Engineer: A phenylalanine on a helix marks this site on an aminotransferase from Roseateles, and our binder is a nanobody.

The target sequence is: MNSVSTPTAAAAIIDVRQIPPSQRHGLIFQHFESLPIGAWFDLHSDHEPLPLKQQFQALWPGQFDWEVLEGGPQQWRLRIGRRPAGKSCCGCCGGAAN

The starting nanobody is: EVQLLESGGGEVQPGGSLRLSCAASGFSVINAIMSWYRQAPGKQREWVSTIITRTRIRYAESVKGRFTISRDNAKNTLYLQMSSLRAEDTAVYYCAAKPFSWDEPLEYPEDDMDYWGQGTLVTVKP

Modelled complex:
């Protein structure tokens, strides 16, 4: 039945407001490292966690996507995706054939 | 209260192997930067290895290929598997931790650890 590429990646939701701060990183980093390439998860928060973004940049430079789906005021929703190291498939626009 | 308790030190012949353990309490080892350091008699403490995440692991050049850092989330324990031991590996080995901060980037040097164990002695004999 699966004749087309890429089924929808599992979209887990991690709501940091319900997780004690001392446990957040372990859950978030572990989940990210377990994602297939091209998959993502959503993070729910009461603000944009910019220090976390900087931590992702330090740990996985060029290997993640960071998208703000909802920027308040009631809540923030972030989508964090896993990208391959090196060449990105987003560069597969028309010129990539040569 | 955060505590780190090293064990597994002892006397070993050159070329031998030893596994050090560091039992953590007060935090989860997967929520911290975890490191091993060592201090030989009369020398400054030196960095040995660090594990930040499952895939982000670093080693001092002097131990690469001989030592392996790991952790067991279920036992909340950090390990250092040492093999091909040499006389220069004789030292007190310390476990150290820096729990991740939600509000701070990863800019700290590895020697800026928050918590330290009491150490376990490893002696490599002739």
């Amino acid at each position: 039945m699966n004749s087309v590429s890429t089924p929808t990646a599992a979209a887990a939701i991690i709501d940091v407001r319900q997780i004690p701060p001392s446990q957040r990183h372990g859950l978030i980093f572990q989940h990210f490292e377990s994602l297939p390439i091209g998959a993502w998860f959503d993070l729910h928060s009461d603000h944009e966690p910019l220090p976390l973004k900087q931590q992702f940049q330090a740990l996985w430079p060029g290997q993640f996507d960071w998208e703000v789906l909802e920027g308040g005021p009631q809540q923030w929703r972030l989508r964090i995706g896993r990208r391959p190291a090196g060449k990105s498939c987003c560069g597969c626009c028309g010129g990539a054939a040569n | 209260e955060v505590q780190l308790l090293e064990s597994g030190g002892g006397e070993v012949q050159p070329g031998g192997s030893l596994r050090l353990s560091c039992a953590a309490s007060g935090f989860s080892v997967i929520n911290a930067i975890m490191s091993w350091y060592r201090q030989a008699p009369g020398k400054q403490r030196e960095w040995v290895s660090t594990i930040i995440t499952r895939t982000r692991i670093r080693y001092a050049e002097s131990v690469k290929g001989r030592f392996t850092i790991s952790r067991d989330n279920a036992k909340n324990t950090l390990y250092l598997q040492m093999s091909s031991l040499r006389a220069e590996d004789t030292a007190v080995y310390y476990c150290a931790a820096k729990p991740f901060s939600w509000d701070e980037p990863l800019e700290y040097p590895e020697d800026d650890m928050d918590y330290w164990g009491q150490g376990t002695l490893v002696t490599v004999k002739p």

How do they meet?

Analyst: Every structure here is modelled, and every effect on binding is a computed judgment rather than a measurement. Numbering runs sequentially along each chain, not by an antibody scheme.

That phenylalanine, target Phe29, lies against binder Thr53 and Phe100. The binder's CDR1 loop meets target Ser22, Gln23 and Gly26, while CDR2 reaches target Glu33, Leu59 and Trp60. CDR3 extends from around target His25 to the helix carrying Gln55.

Engineer: Would swapping the starting design for Phe100Gly improve our hit?

Analyst: No, it is a predicted setback. In CDR3, Phe100 rests against target His25 and Phe29. The mutant cannot be placed reliably, but removing the ring probably costs that packing and loosens the loop.

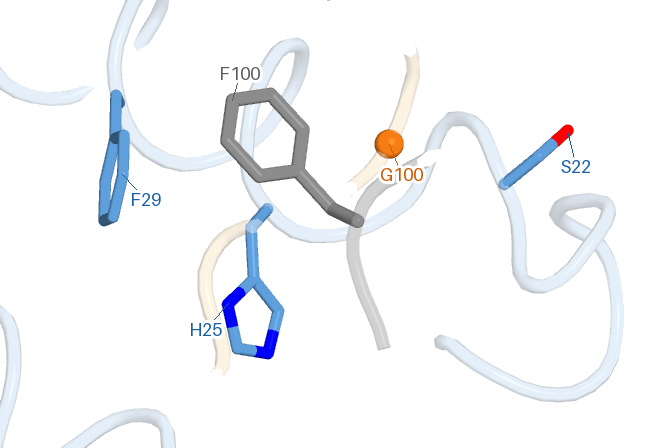
Phe100Gly near target Ser22, His25 and Phe29, with the old side chain gray, the new one orange and target residues blue. Each close-up shows one of several predicted models, with close polar atoms joined by dashes; the text follows the consensus of the predictions, so the two can differ.

Engineer: Tell me what Phe100His does to affinity.

Analyst: It is predicted to lower it. The mutant's position is uncertain. Histidine keeps a ring, but a smaller, more polar one that may suit target His25 and Phe29 less well.

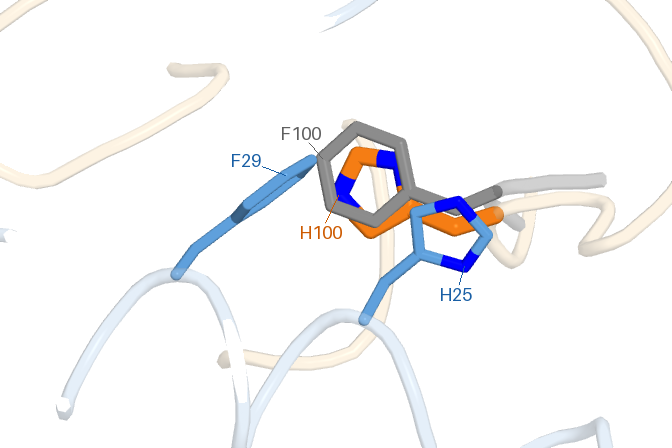
Phe100His beside target His25 and Phe29.

Engineer: Does Asn31Tyr/Ser101Met enhance binding?

Analyst: No, it reduces predicted binding. Asn31 in CDR1 hydrogen-bonds to the backbone of target Ser22 and Gly26, while the backbone of Ser101 in CDR3 bonds to target Gln55. Both replacements are bulkier, but no dependable structure emerges, and neither can be blamed alone.

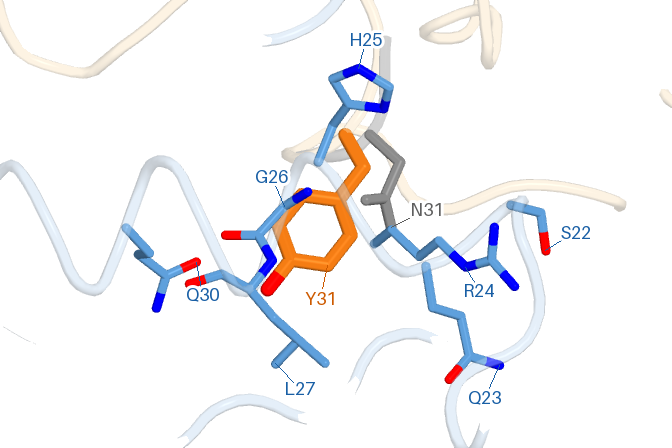
Asn31Tyr, overlaid on the earlier design's pose, near target Ser22, Gln23 and Gly26.

Engineer: Would Arg56Pro help or hurt the interaction?

Analyst: Neither, really, by prediction, so we keep the starting design. Arg56 in CDR2 touches target Leu59 and hydrogen-bonds to its backbone. Proline cannot donate that bond, and with its placement unresolved, the contacts don't explain the tie.

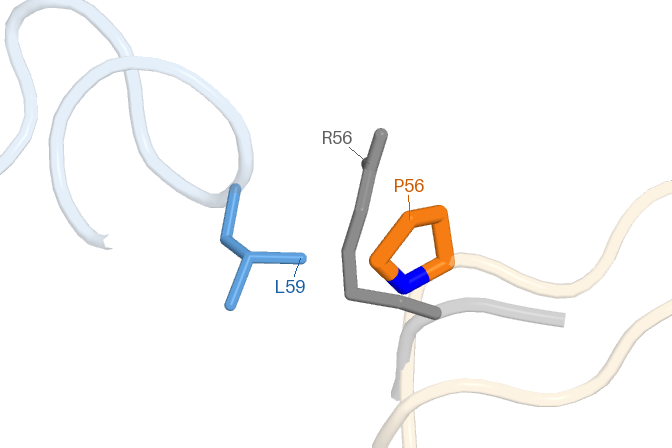
Arg56Pro beside target Leu59.

Engineer: Is Phe100Tyr expected to be affinity-enhancing or affinity-reducing?

Analyst: It is expected to be reducing. Tyrosine adds only a hydroxyl to the ring facing target His25 and Phe29. The new contacts are unclear, but that group may lack room or a bonding partner.

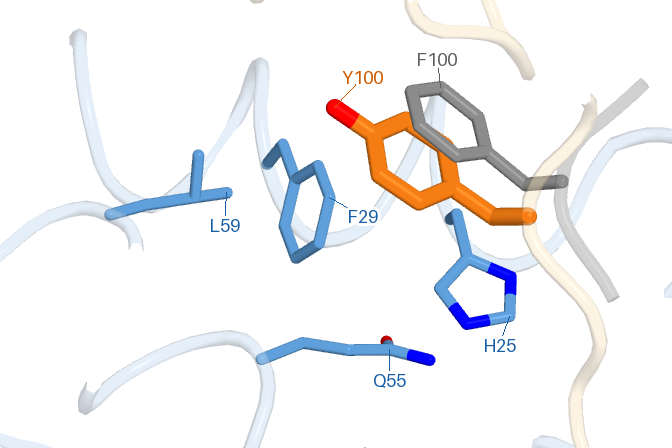
Phe100Tyr among target His25, Phe29, Gln55 and Leu59.

Engineer: Would switching to Leu106Ile improve our hit?

Analyst: No, the prediction is a setback. Leu106 in CDR3 lies along target Gln55, Ala58 and Leu59. Isoleucine is similarly hydrophobic but branches nearer the backbone, so shape may matter against this helix, though the mutant has no trustworthy pose.

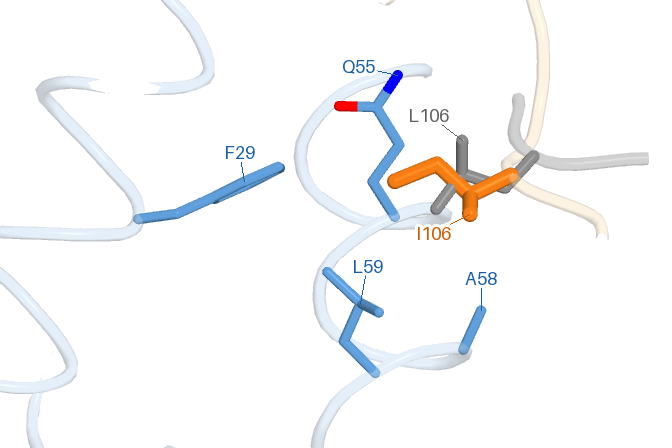
Leu106Ile near target Phe29, Gln55, Ala58 and Leu59.

Engineer: Tell me what Glu104Gln does to affinity.

Analyst: It leaves predicted affinity about unchanged and is not kept. Glu104 in CDR3 bonds to target Gln55 through its backbone, which could make its charge dispensable. How the mutant sits is uncertain.

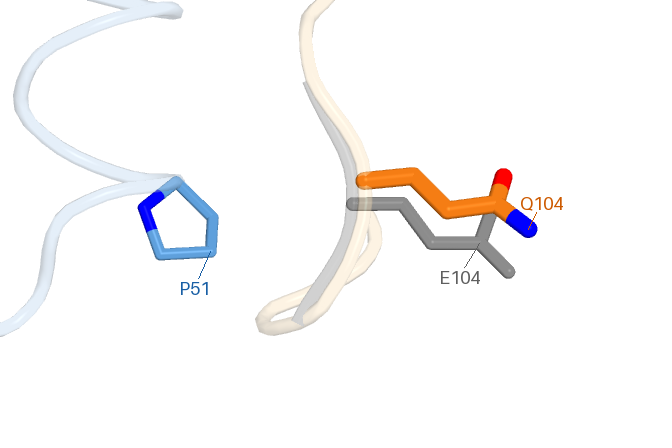
Glu104Gln near target Pro51.

Engineer: Does Asn31Asp/Glu104Asp enhance binding?

Analyst: No, computed binding is essentially unaltered, so neither substitution carries forward. Aspartate preserves the shape of binder Asn31, beside target Ser22, and the charge of binder Glu104. Without a reliable structure, it is unclear whether both changes are mild or they offset each other.

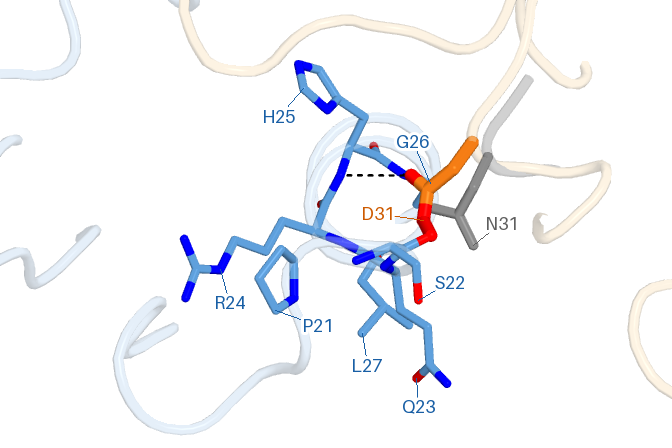
Asn31Asp near target Ser22, Gln23 and Gly26.

Engineer: Would Thr53Val/Pro105Val help or hurt?

Analyst: It is predicted to hurt. Thr53 in CDR2 nestles against target Phe29 and Trp60 and hydrogen-bonds to Glu33, while Pro105 in CDR3 meets target Gln54. Losing the threonine's hydroxyl or the proline's rigidity could matter, but they change together and the resulting arrangement is unresolved.

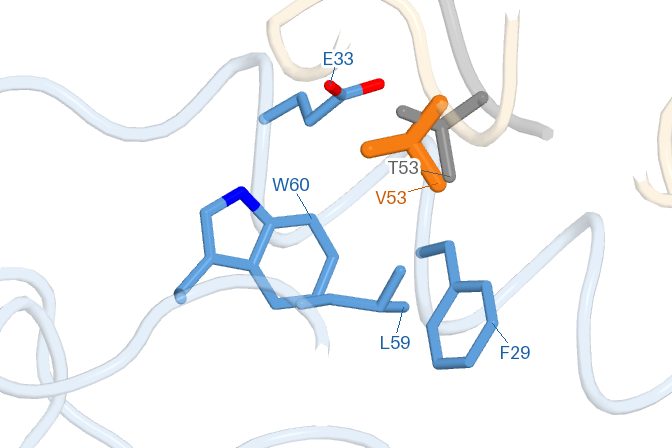
Thr53Val among target Phe29, Glu33, Leu59 and Trp60.

Engineer: Is Arg56Gln expected to enhance or reduce affinity?

Analyst: It is expected to enhance it greatly, and becomes the best design so far. Glutamine keeps arginine's contacts with target Leu59, including the bond to its backbone, and also touches target Trp60. Elsewhere, binder Asn73 gains a hydrogen bond to target Gln30. A shorter, neutral donor may fit this hydrophobic patch better.

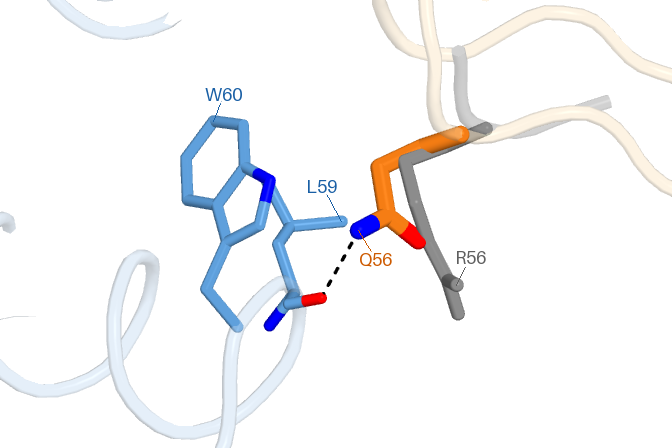
Arg56Gln beside target Leu59 and Trp60.

Engineer: Would adding Ile52Phe/Thr55Asn to that design improve our hit?

Analyst: Yes, it is a predicted improvement, and both CDR2 substitutions carry forward. Phe52 contacts target Leu59, as isoleucine does. Asn55 still touches target Glu33 and bonds to it through its backbone, but threonine's side-chain bond is gone, as is binder Arg54's packing against Glu33. The larger ring might cover Leu59 better, though neither substitution can be credited separately.

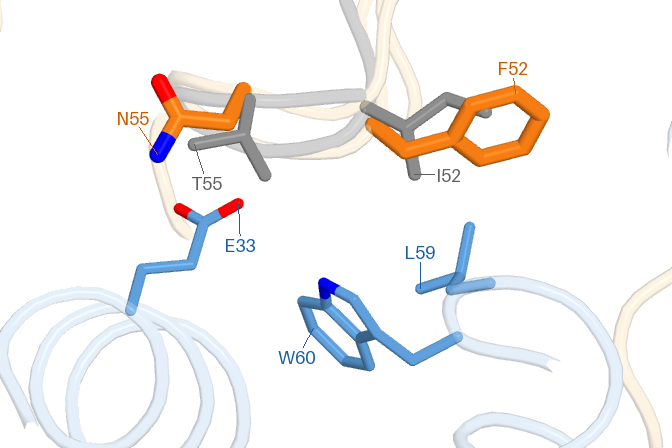
Ile52Phe/Thr55Asn near target Glu33, Leu59 and Trp60.

Engineer: Tell me what Arg54Glu does to affinity.

Analyst: It lowers predicted affinity sharply against the best design so far. The backbone of Arg54 in CDR2 bonds to target Glu33, whereas glutamate only grazes that residue. The binder shifts, with its Asn31 gaining contact with target Ser22 and its Leu106 leaving target Ala58 and Leu59. Repulsion between the glutamates is a plausible cause.

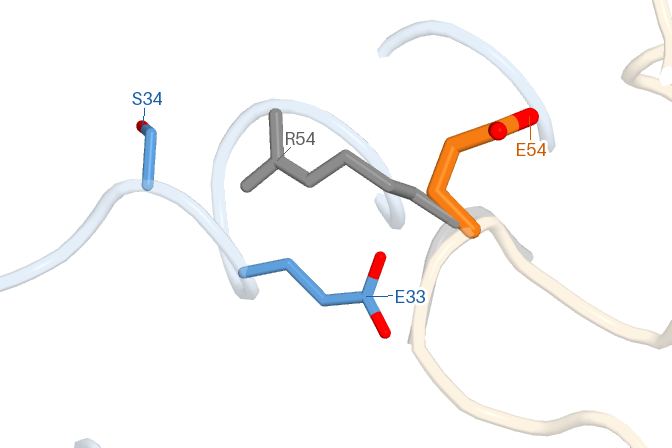
Arg54Glu beside target Glu33 and Ser34.

Engineer: Does Pro105Asn enhance binding?

Analyst: No, it greatly reduces modelled binding. Binder Pro105 rests on target Gln54, and its ring may hold CDR3 in shape. The mutant has no well-defined placement to confirm that.

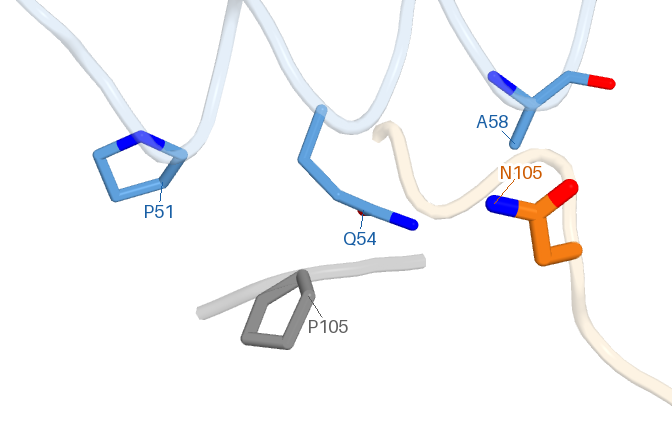
Pro105Asn, overlaid on the earlier design's pose, near target Pro51, Gln54 and Ala58.

Engineer: Would Thr53Tyr help or hurt?

Analyst: It is predicted to hurt badly. Binder Thr53 fits against target Phe29 and Trp60 while bonding to Glu33. Tyrosine is probably too large to do both, although its actual contacts are uncertain.

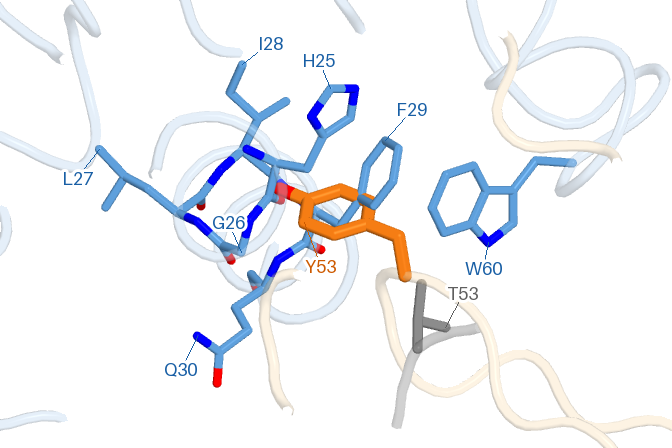
Thr53Tyr, overlaid on the earlier design's pose, near target Phe29, Gln30 and Trp60.

Engineer: Is Phe100Leu expected to enhance or reduce affinity?

Analyst: It is expected to reduce it greatly. No reliable pose emerges. Leucine is hydrophobic but not flat, and together with glycine, histidine and tyrosine, it suggests that target His25 and Phe29 prefer a plain, nonpolar aromatic ring.

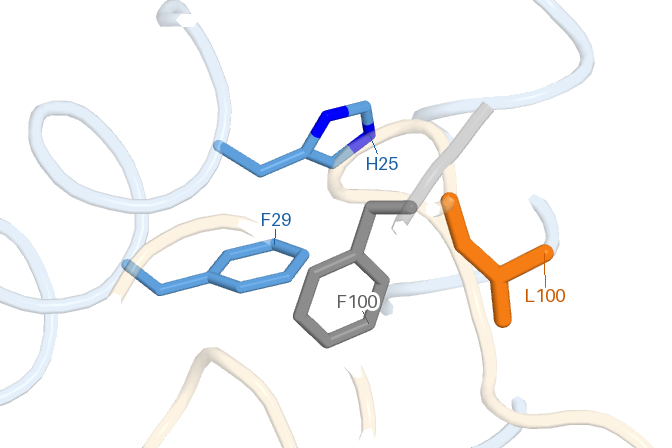
Phe100Leu, overlaid on the earlier design's pose, beside target His25 and Phe29.

Engineer: Would swapping the best design so far for the Trp102Leu mutant improve our hit?

Analyst: No, it is a large predicted setback. Trp102 in CDR3 sits among target Val16, Arg24, His25, Ile28, Pro49 and Leu52. Leucine probably cannot fill that largely hydrophobic pocket, though where this mutant settles is unclear.

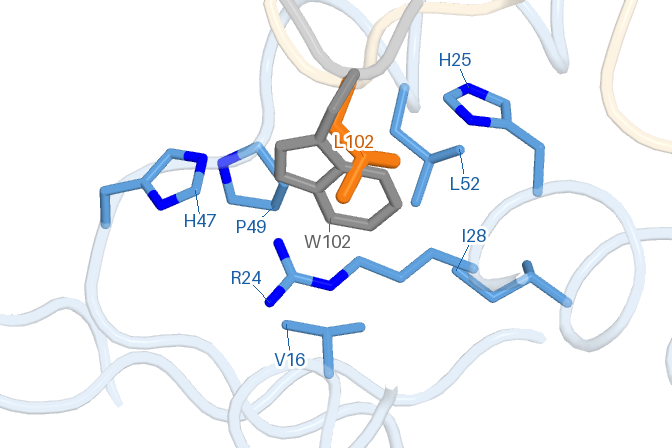
Trp102Leu among target Val16, Arg24, His25, Ile28, Pro49 and Leu52.

Engineer: Tell me what Asp103Ile does to affinity.

Analyst: It lowers computed affinity steeply. Asp103 in CDR3 only brushes target Pro51, and the mutant cannot be positioned with confidence, so the contacts don't explain the loss.

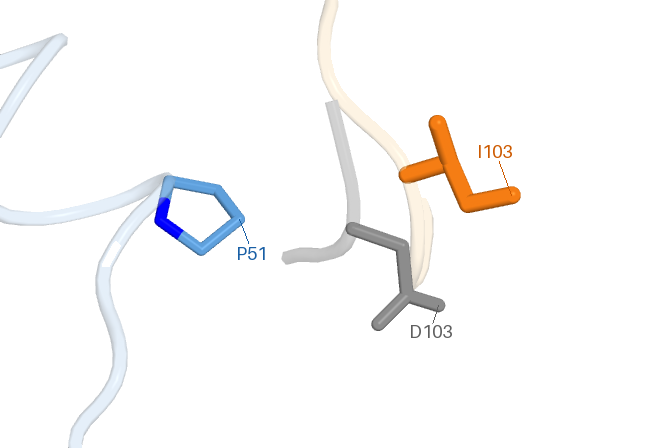
Asp103Ile, overlaid on the earlier design's pose, near target Pro51.

Engineer: Does Gln56Asn enhance binding?

Analyst: Yes, it enhances predicted binding and becomes the best design so far. Asparagine still touches target Leu59 and bonds to its backbone, but gives up target Trp60, so that contact appears dispensable. The shorter amide may make the same bond with less flexibility to lose.

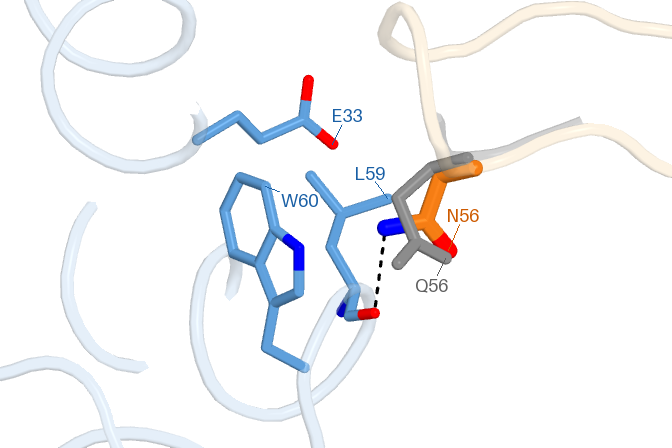
Gln56Asn near target Glu33, Leu59 and Trp60.

Engineer: Would Asp103Met help or hurt?

Analyst: It is predicted to hurt severely. Methionine, like aspartate, makes only glancing contact with target Pro51, and binder Asn31 gains contact with target Ser22. Neither accounts for the drop. Since isoleucine also fares poorly, aspartate may support the loop's shape or suit a position exposed to water.

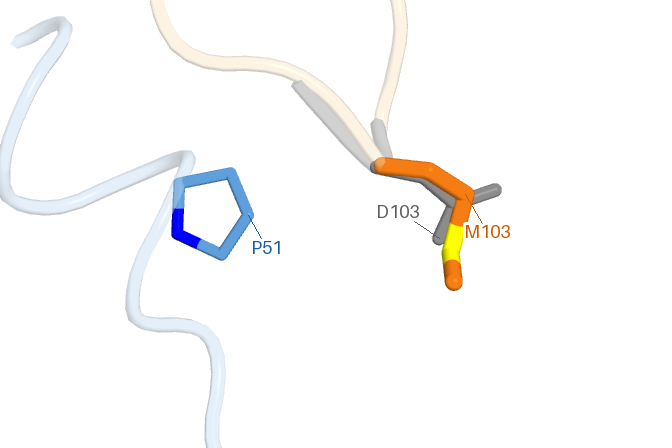
Asp103Met near target Pro51.

Engineer: Which design comes out best overall?

Analyst: The one carrying Ile52Phe/Thr55Asn/Arg56Asn, all in CDR2. It is predicted to bind far better than the start, with a confidently modelled interface.

Its sequence is: EVQLLESGGGEVQPGGSLRLSCAASGFSVINAIMSWYRQAPGKQREWVSTIFTRNNIRYAESVKGRFTISRDNAKNTLYLQMSSLRAEDTAVYYCAAKPFSWDEPLEYPEDDMDYWGQGTLVTVKP

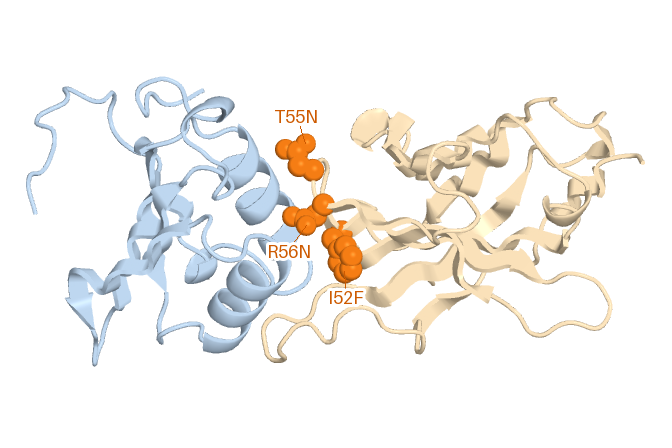
The whole final complex, with the target pale blue, the binder pale orange and side chains that differ from the start as orange spheres.

Engineer: What does this target want from a binder?

Analyst: The predictions favor a closely fitted CDR3: Phe100 against target His25 and Phe29, Trp102 in the pocket around target Ile28 and Leu52, and Pro105 and Leu106 along the target helix from Gln54 to Leu59. They also favor keeping binder Asp103 despite its slight contact. Binder position 104, which bonds through its backbone, looks more tolerant.

In CDR2, they favor small, polar Thr53 beside target Phe29 and Glu33, and a short neutral amide at position 56 for the backbone of target Leu59. Binder Phe52 and Asn55 are supported only as a pair.

They disfavor an acidic residue at binder position 54, facing target Glu33, as well as bulk at 53, hydrophobic replacements at 103 and a smaller side chain at 102. Even conservative substitutions such as Phe100Tyr and Leu106Ile are predicted to weaken binding.